# Editing a minibinder against small nuclear ribonucleoprotein G

A lone phenylalanine is the only aromatic residue at this site on small nuclear ribonucleoprotein G, one of the Sm proteins of the eukaryotic spliceosome. It sits in a short helix, between the target's N-terminal loop and a largely hydrophobic strand near the C-terminus. Every structure and binding effect described here is predicted by computation, and none is measured.

Target sequence: MSKVQAPELKKFMDKKLSVTLNANRQVTGVLRGFDQFMNIVLDQTTDDREKTECGMVVIRGASIILMEALEA

Starting binder, 84 residues: MSVRERLIEVVEKYKKILKEAEGKILEIGEDSLLVRFKTKNGDTLDLFFYVSDKKLFIESKVKGNKELEEFKEEVKKIVKEEFQ

A model of the two together, with the target as the first chain:
Amino acid sequence: MSKVQAPELKKFMDKKLSVTLNANRQVTGVLRGFDQFMNIVLDQTTDDREKTECGMVVIRGASIILMEALEA
Amino acid sequence: MSVRERLIEVVEKYKKILKEAEGKILEIGEDSLLVRFKTKNGDTLDLFFYVSDKKLFIESKVKGNKELEEFKEEVKKIVKEEFQ
Repeated sequence: MSKVQAPELKKFMDKKLSVTLNANRQVTGVLRGFDQFMNIVLDQTTDDREKTECGMVVIRGASIILMEALEA
Repeated sequence: MSVRERLIEVVEKYKKILKEAEGKILEIGEDSLLVRFKTKNGDTLDLFFYVSDKKLFIESKVKGNKELEEFKEEVKKIVKEEFQ
């Protein structure tokens, strides 16, 4: 019962996130869905290193090491 | 030195640098750290750090406070170094 609650992702639905994954890969996209394990669906997703557009992607929560909510 | 200890050191460093801001460690759990910085003009930076899950979530409403941006980047660097 001492674990800090994850921030409520609901308030960031339809807003842009910067997400850092394992191996220091970074993507940016618009939050379209999430679950209790922080698996997320991003839309309009770009790989920041290659600047490629990936459309709608599912990202496993286990692969996320950093997530930053960007102010719109 | 643990990731948790590194983060606390950076928090204490920036508490001293940000003379007009309040930095607070809001909760220390065995595997978690919740930190908030808040300035007098209403800028905020919240860090939700989960050690065993190896995750950092950042929520910021910062409108040009250079020192808070530097703090955020320093924390990101620690996470990227430690969680690779």

The binder lays its fourth strand along the target's C-terminal strand, with L56 and I58 making backbone hydrogen bonds to target I65, M67 and A69. Between them, binder F57 rests against that phenylalanine, target F12, and against P7, L9 and M67. From the binder's second helix, K72 and K76 form salt bridges with target E68.

All edits are to the binder. Each mutant is made from, and compared with, the working design, meaning the best so far.

## R36E and Y50R

With R36E and Y50R, computed binding goes down. Binder R36, in the second strand, has no lasting target contact, and Y50, in the third, only grazes target Q5, A6 and P7. The mutant cannot be placed reliably on the target, so neither the charge reversal nor the lost ring can be singled out. The starting sequence remains the working design.

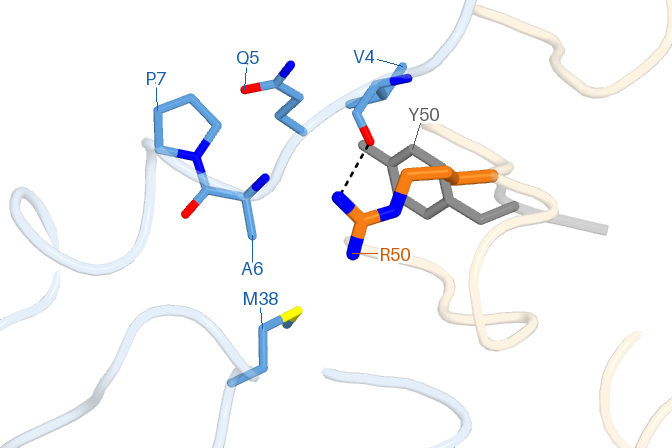
Y50R is shown near target V4, Q5, A6, P7 and M38, with the old side chain gray, the new one orange and target residues blue. Dashes in these pictures mark polar contacts in a single prediction; the text counts only contacts that most of the models share.

## K72L and V79H

K72L and V79H, both in the second helix, are together predicted to impair binding. Leucine cannot keep the lysine's salt bridge and only brushes target E68. Where valine hardly reached, H79 packs against target I65 and L66 and hydrogen-bonds to the I65 backbone. Binder Q84 gains target N24, but F57 loses target F12 and F83 loses target I65. The losses apparently outweigh the gains, and both edits are dropped.

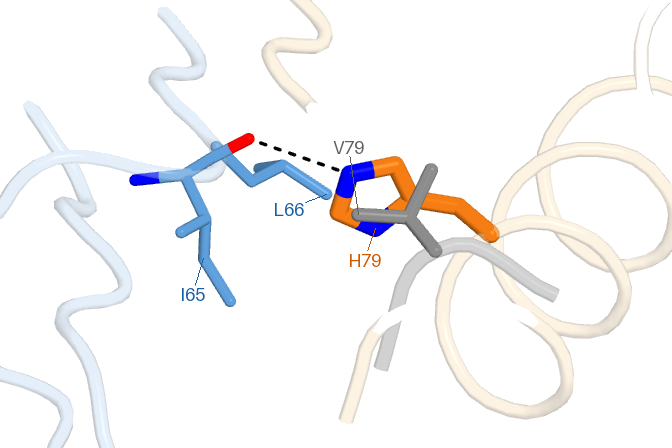
V79H is shown beside target I65 and L66.

## Y50R

Y50R alone leaves computed binding about the same. The arginine skims target A6, a contact as marginal as the tyrosine's, while binder F48 gains target A6 and F57 loses target L9. The ring therefore seems dispensable, and the earlier decline probably comes from R36E or from the combination. The working design is unchanged.

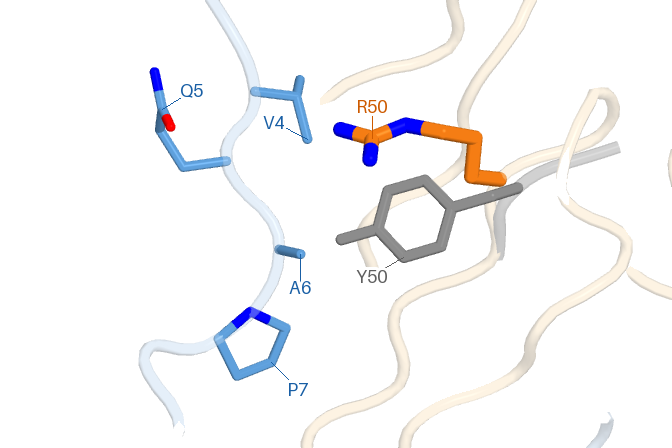
Y50R is shown alongside target V4, Q5, A6 and P7.

## E27H and K61I

The modelled interface deteriorates sharply with E27H and K61I. Binder E27, in the first strand, packs against target V4, whereas the loop residue K61 has no stable partner on the target. The mutant has no dependable bound structure, and those modest contacts do not explain so large a drop. Neither edit is kept.

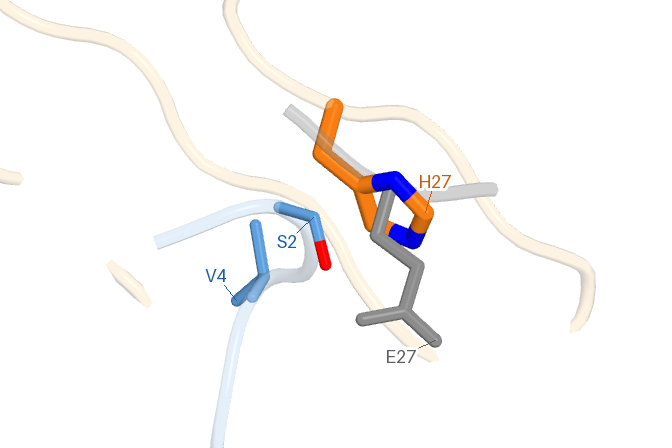
E27H is shown near target S2 and V4.

## F57Y and K72Y

F57Y with K72Y is computed to be highly unfavorable, and no convincing complex emerges. The first edit adds a hydroxyl to the ring lying among target P7, L9, F12 and M67, where a polar group may find no partner. The second removes a salt bridge to target E68. Either could be responsible, and both are discarded.

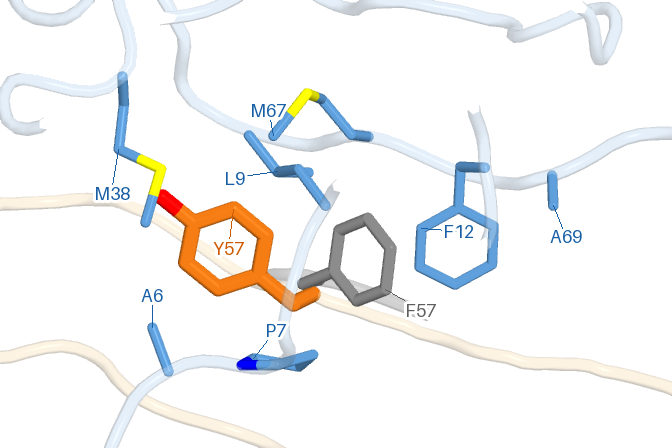
F57Y is shown among target P7, L9, F12, M38 and M67.

## L56Y and K61P

The mutant carrying L56Y and K61P is inferior by the score, and its position on the target is uncertain. Binder L56 pairs its backbone with target I65 and M67 and packs on L66, and a bulky ring might disturb that fit. Proline restricts the loop at binder position 61, which had no steady target contact. The two effects cannot be separated, and the working design stands.

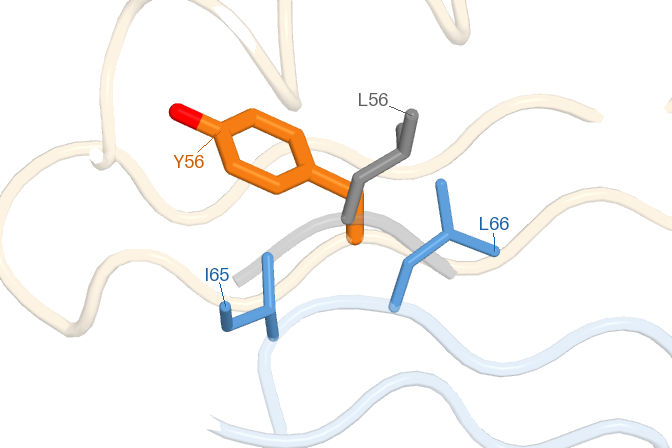
L56Y is shown next to target I65 and L66.

## Y50F and K76L

Computed binding falls steeply with Y50F and K76L, leaving no trustworthy pose. Y50F removes only a hydroxyl from a residue at the fringe of the target's N-terminal loop. K76L replaces a lysine that both packs on target L66 and forms a salt bridge with E68. Since position 50 tolerates arginine, the lost lysine is the likelier cause, though it is not tested alone. The pair is set aside.

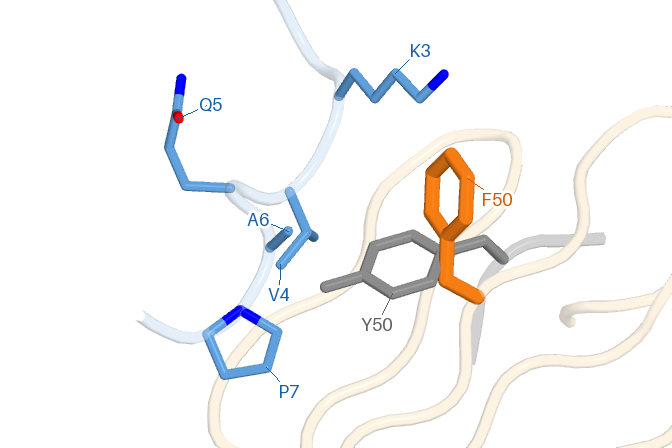
Y50F is shown near target K3, V4, Q5, A6 and P7, with the mutant laid onto the earlier design's pose.

## K54I and L56M

K54I and L56M are predicted to weaken binding. Binder K54, in the fourth strand, only brushes target I64 and I65, so isoleucine might seem a natural match for those neighbors. Methionine keeps position 56 hydrophobic but is longer and more flexible than the leucine against target L66. The prediction settles on no reliable complex, suggesting that hydrophobicity alone is not enough here. Both edits are left behind.

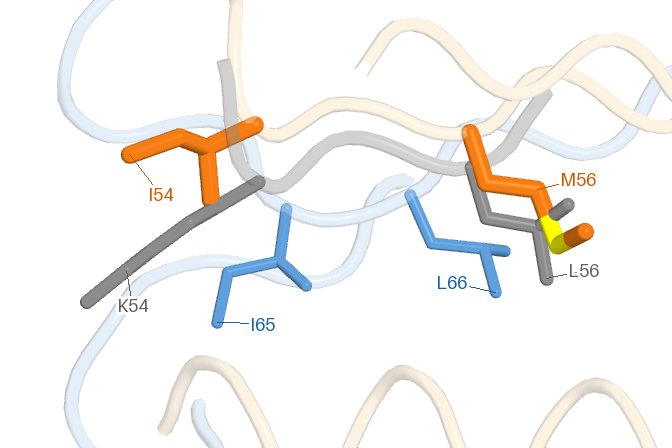
L56M and K54I are shown with target I65 and L66.

## A21K

A21K makes no appreciable difference to predicted binding. Neither alanine nor lysine at this first-strand position holds a contact with the target. Binder F57 slips away from target L9 and F12, evidently at little net cost in this model. The working design keeps its alanine.

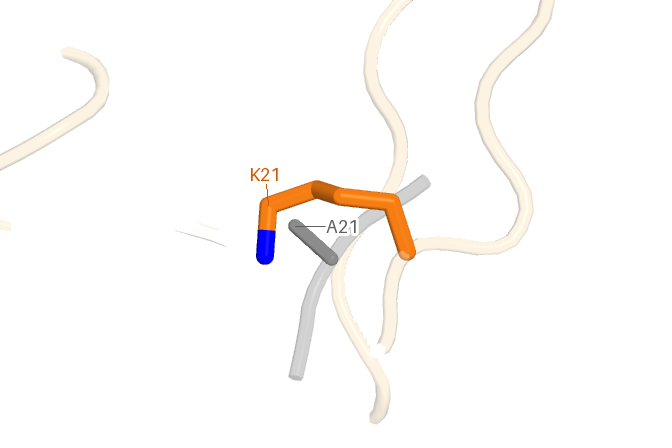
A21K is shown with the old binder laid onto the new pose and no target residue close enough to be drawn.

## K55E and L56K

With K55E and L56K, the modelled interface deteriorates severely and the binding geometry becomes unclear. Binder K55 packs on target M38 and hydrogen-bonds to the backbones of G61 and I64. Lysine can donate hydrogen bonds to backbone carbonyls, which glutamate normally cannot. L56K also brings a charge to the leucine's place against target L66. Both are plausible causes, and neither edit is carried forward.

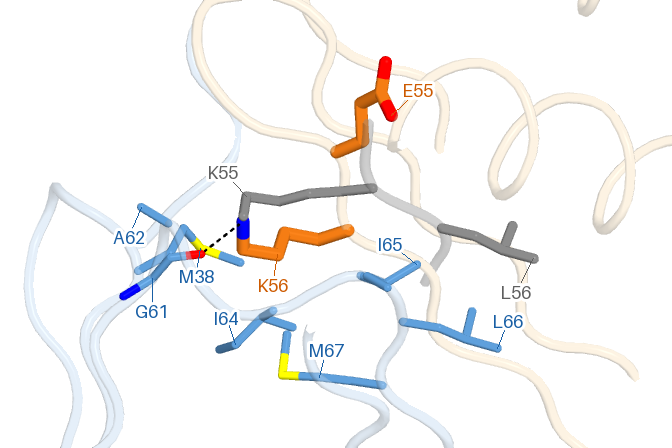
L56K and K55E are shown with target M38, G61, I64, I65, L66 and M67.

## L56E

L56E on its own is predicted to impair binding greatly, with no credible pose remaining. Here the effect belongs to a single side chain. Glutamate has the same backbone groups as leucine and could in principle still pair with target I65 and M67. That pairing seems to need a well-fitted nonpolar side chain against target L66, an inference consistent with the tyrosine, methionine and lysine mutants. Leucine stays.

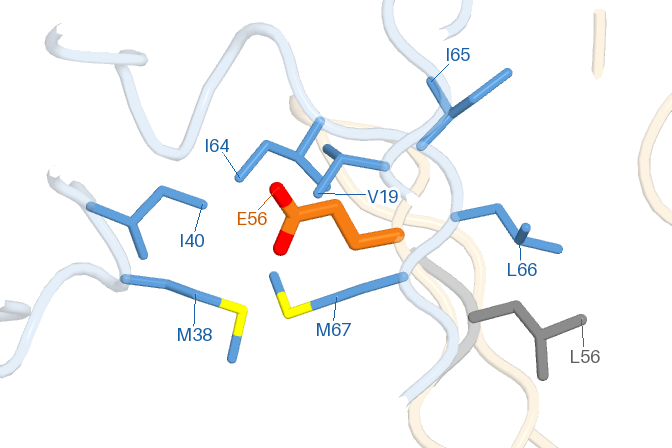
L56E is shown near target M38, I64, I65, L66 and M67, with the mutant laid onto the earlier design's pose.

## Y50R and F83N

Y50R with F83N is predicted to improve binding. Binder R50 lightly touches target M38 in place of the tyrosine's faint contacts with the N-terminal loop. At the end of the second helix, N83 packs on target I65 as the phenylalanine did. Binder F48 gains target A6 and K80 gains target T20, while F57 loses target L9.

Because Y50R alone is neutral, the benefit appears to need F83N, perhaps because a small polar residue suits a helix end. Whether it also needs R50 is untested. This mutant becomes the working design.

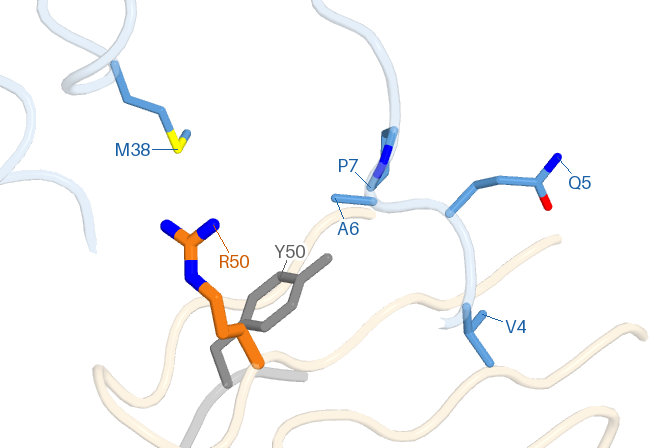
Y50R is shown with target V4, Q5, A6, P7 and M38.

## E27Q and E59P

Computed binding goes up with E27Q and E59P. Binder position 27 trades its packing on target V4 for a light touch on Q5. In the loop after the fourth strand, P59 gives up the glutamate's salt bridge with target K11, but packs on K11 and F12 and makes a backbone hydrogen bond to target K15.

Binder F57 regains target L9, K61 reaches target L70, and K76 adds packing on target E68, while the recent contacts with target A6 and T20 disappear. Proline may hold the loop in a shape that suits the target's helix, although the credit cannot be divided between the edits. Both join the working design.

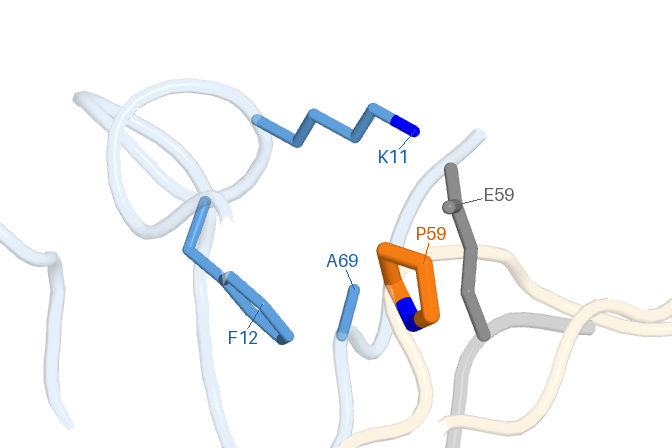
E59P is shown beside target K11, F12 and A69.

## F57H

F57H is far inferior by the score, and the binder no longer has a well-defined position. In the working design, F57 is surrounded by target P7, L9, F12, M38 and M67. Histidine keeps a flat ring but is smaller and more polar. This patch probably wants a fully nonpolar ring, which also fits the earlier tyrosine mutant. Phenylalanine is retained.

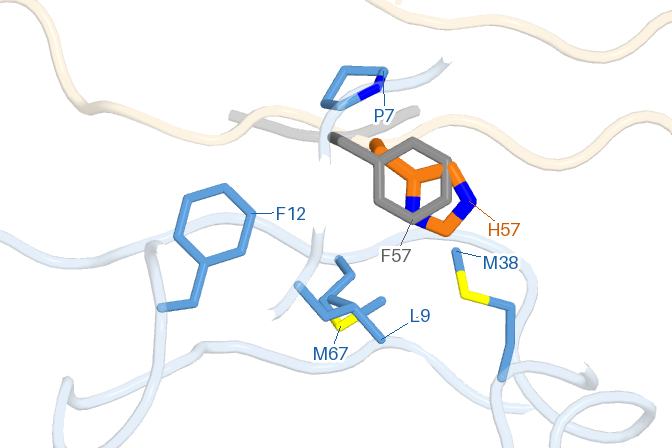
F57H is shown among target P7, L9, F12, M38 and M67.

## L56H and P59I

Together, L56H and P59I are computed to be strongly unfavorable, and they yield no reliable complex. Histidine puts a polar ring where leucine meets target L66. Isoleucine frees the backbone where proline sits against target K11 and F12. Given the other results at position 56, L56H may be enough to explain the drop, so little can be concluded about P59I. Neither is adopted.

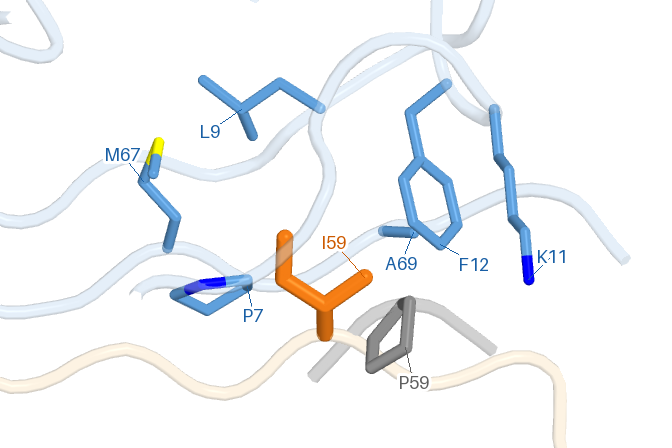
P59I is shown with target P7, L9, K11, F12, M67 and A69.

## F48L

With F48L, the modelled interface improves. In the third strand, leucine packs on target Q5 and P7 just as phenylalanine does, while binder F57 again loses target L9. The contacts do not explain the gain, though a smaller hydrophobic side chain may sit more comfortably against the target's loop. F48L enters the working design.

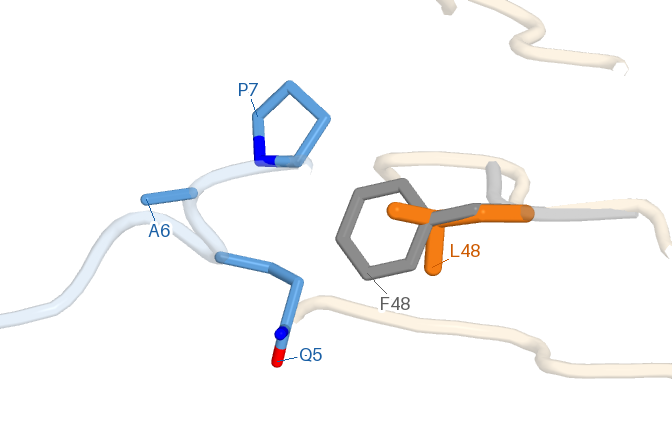
F48L is shown against target Q5, A6 and P7.

## L48H and K55L

L48H and K55L send computed binding far down, and the bound arrangement becomes uncertain. Histidine makes the contact with target Q5 and P7 more polar. Leucine at binder position 55 cannot form the lysine's hydrogen bonds to the backbones of target G61 and I64. Either change could matter, and the working design keeps L48 and K55.

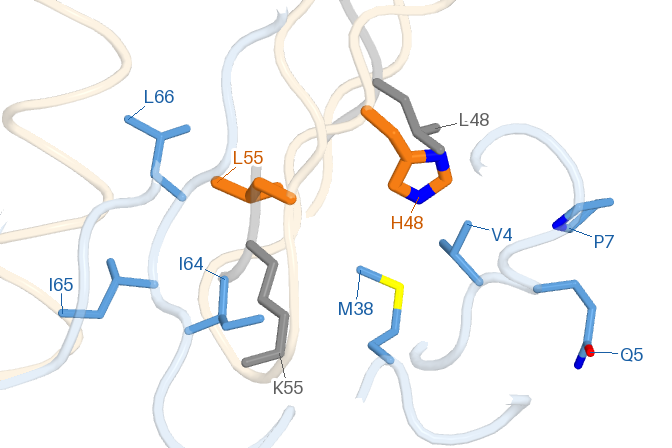
K55L and L48H are shown with target Q5, P7, M38, I64, I65 and L66.

## The resulting design

The best design overall carries E27Q, F48L, Y50R, E59P and F83N. Its predicted binding is far better than that of the starting sequence, and its interface is modelled with confidence.

Final binder: MSVRERLIEVVEKYKKILKEAEGKILQIGEDSLLVRFKTKNGDTLDLLFRVSDKKLFIPSKVKGNKELEEFKEEVKKIVKEENQ

In this model, binder D31 and R50 both pack on target V4 and Q5 and hydrogen-bond to the Q5 backbone. Binder K61 lies against target L70 and E71. One possible strain is binder E73, whose negative charge sits close to target E68.

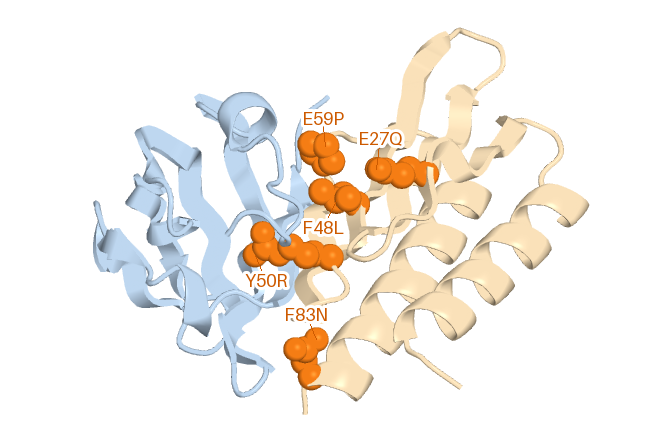
The whole final complex is shown with the target pale blue, the binder pale orange and the side chains that differ from the start as orange spheres.

## What this target wants from a binder

The predictions favor a binder strand that pairs with the backbone of target I65, M67 and A69 through positions 56 and 58. They favor leucine at 56, against target L66, and phenylalanine at 57, among target P7, F12, M38 and M67. Single edits support both choices: a negative charge at 56 or a polar ring at 57 carries a large predicted cost, and no other replacement tried at either position appears in an improved mutant.

Around this core, the models favor keeping binder K55 to hydrogen-bond with the backbones of target G61 and I64, and K72 and K76 to pair with target E68. Replacing these lysines is best avoided, although the evidence comes only from double mutants.

At the edges, the predictions prefer leucine to phenylalanine at binder position 48, against target Q5 and P7. They also favor proline at 59, against target K11 and F12, when combined with Q27, and asparagine at 83, against target I65, when combined with R50. These peripheral positions offer room for change, provided the paired strand and its hydrophobic side chains stay intact.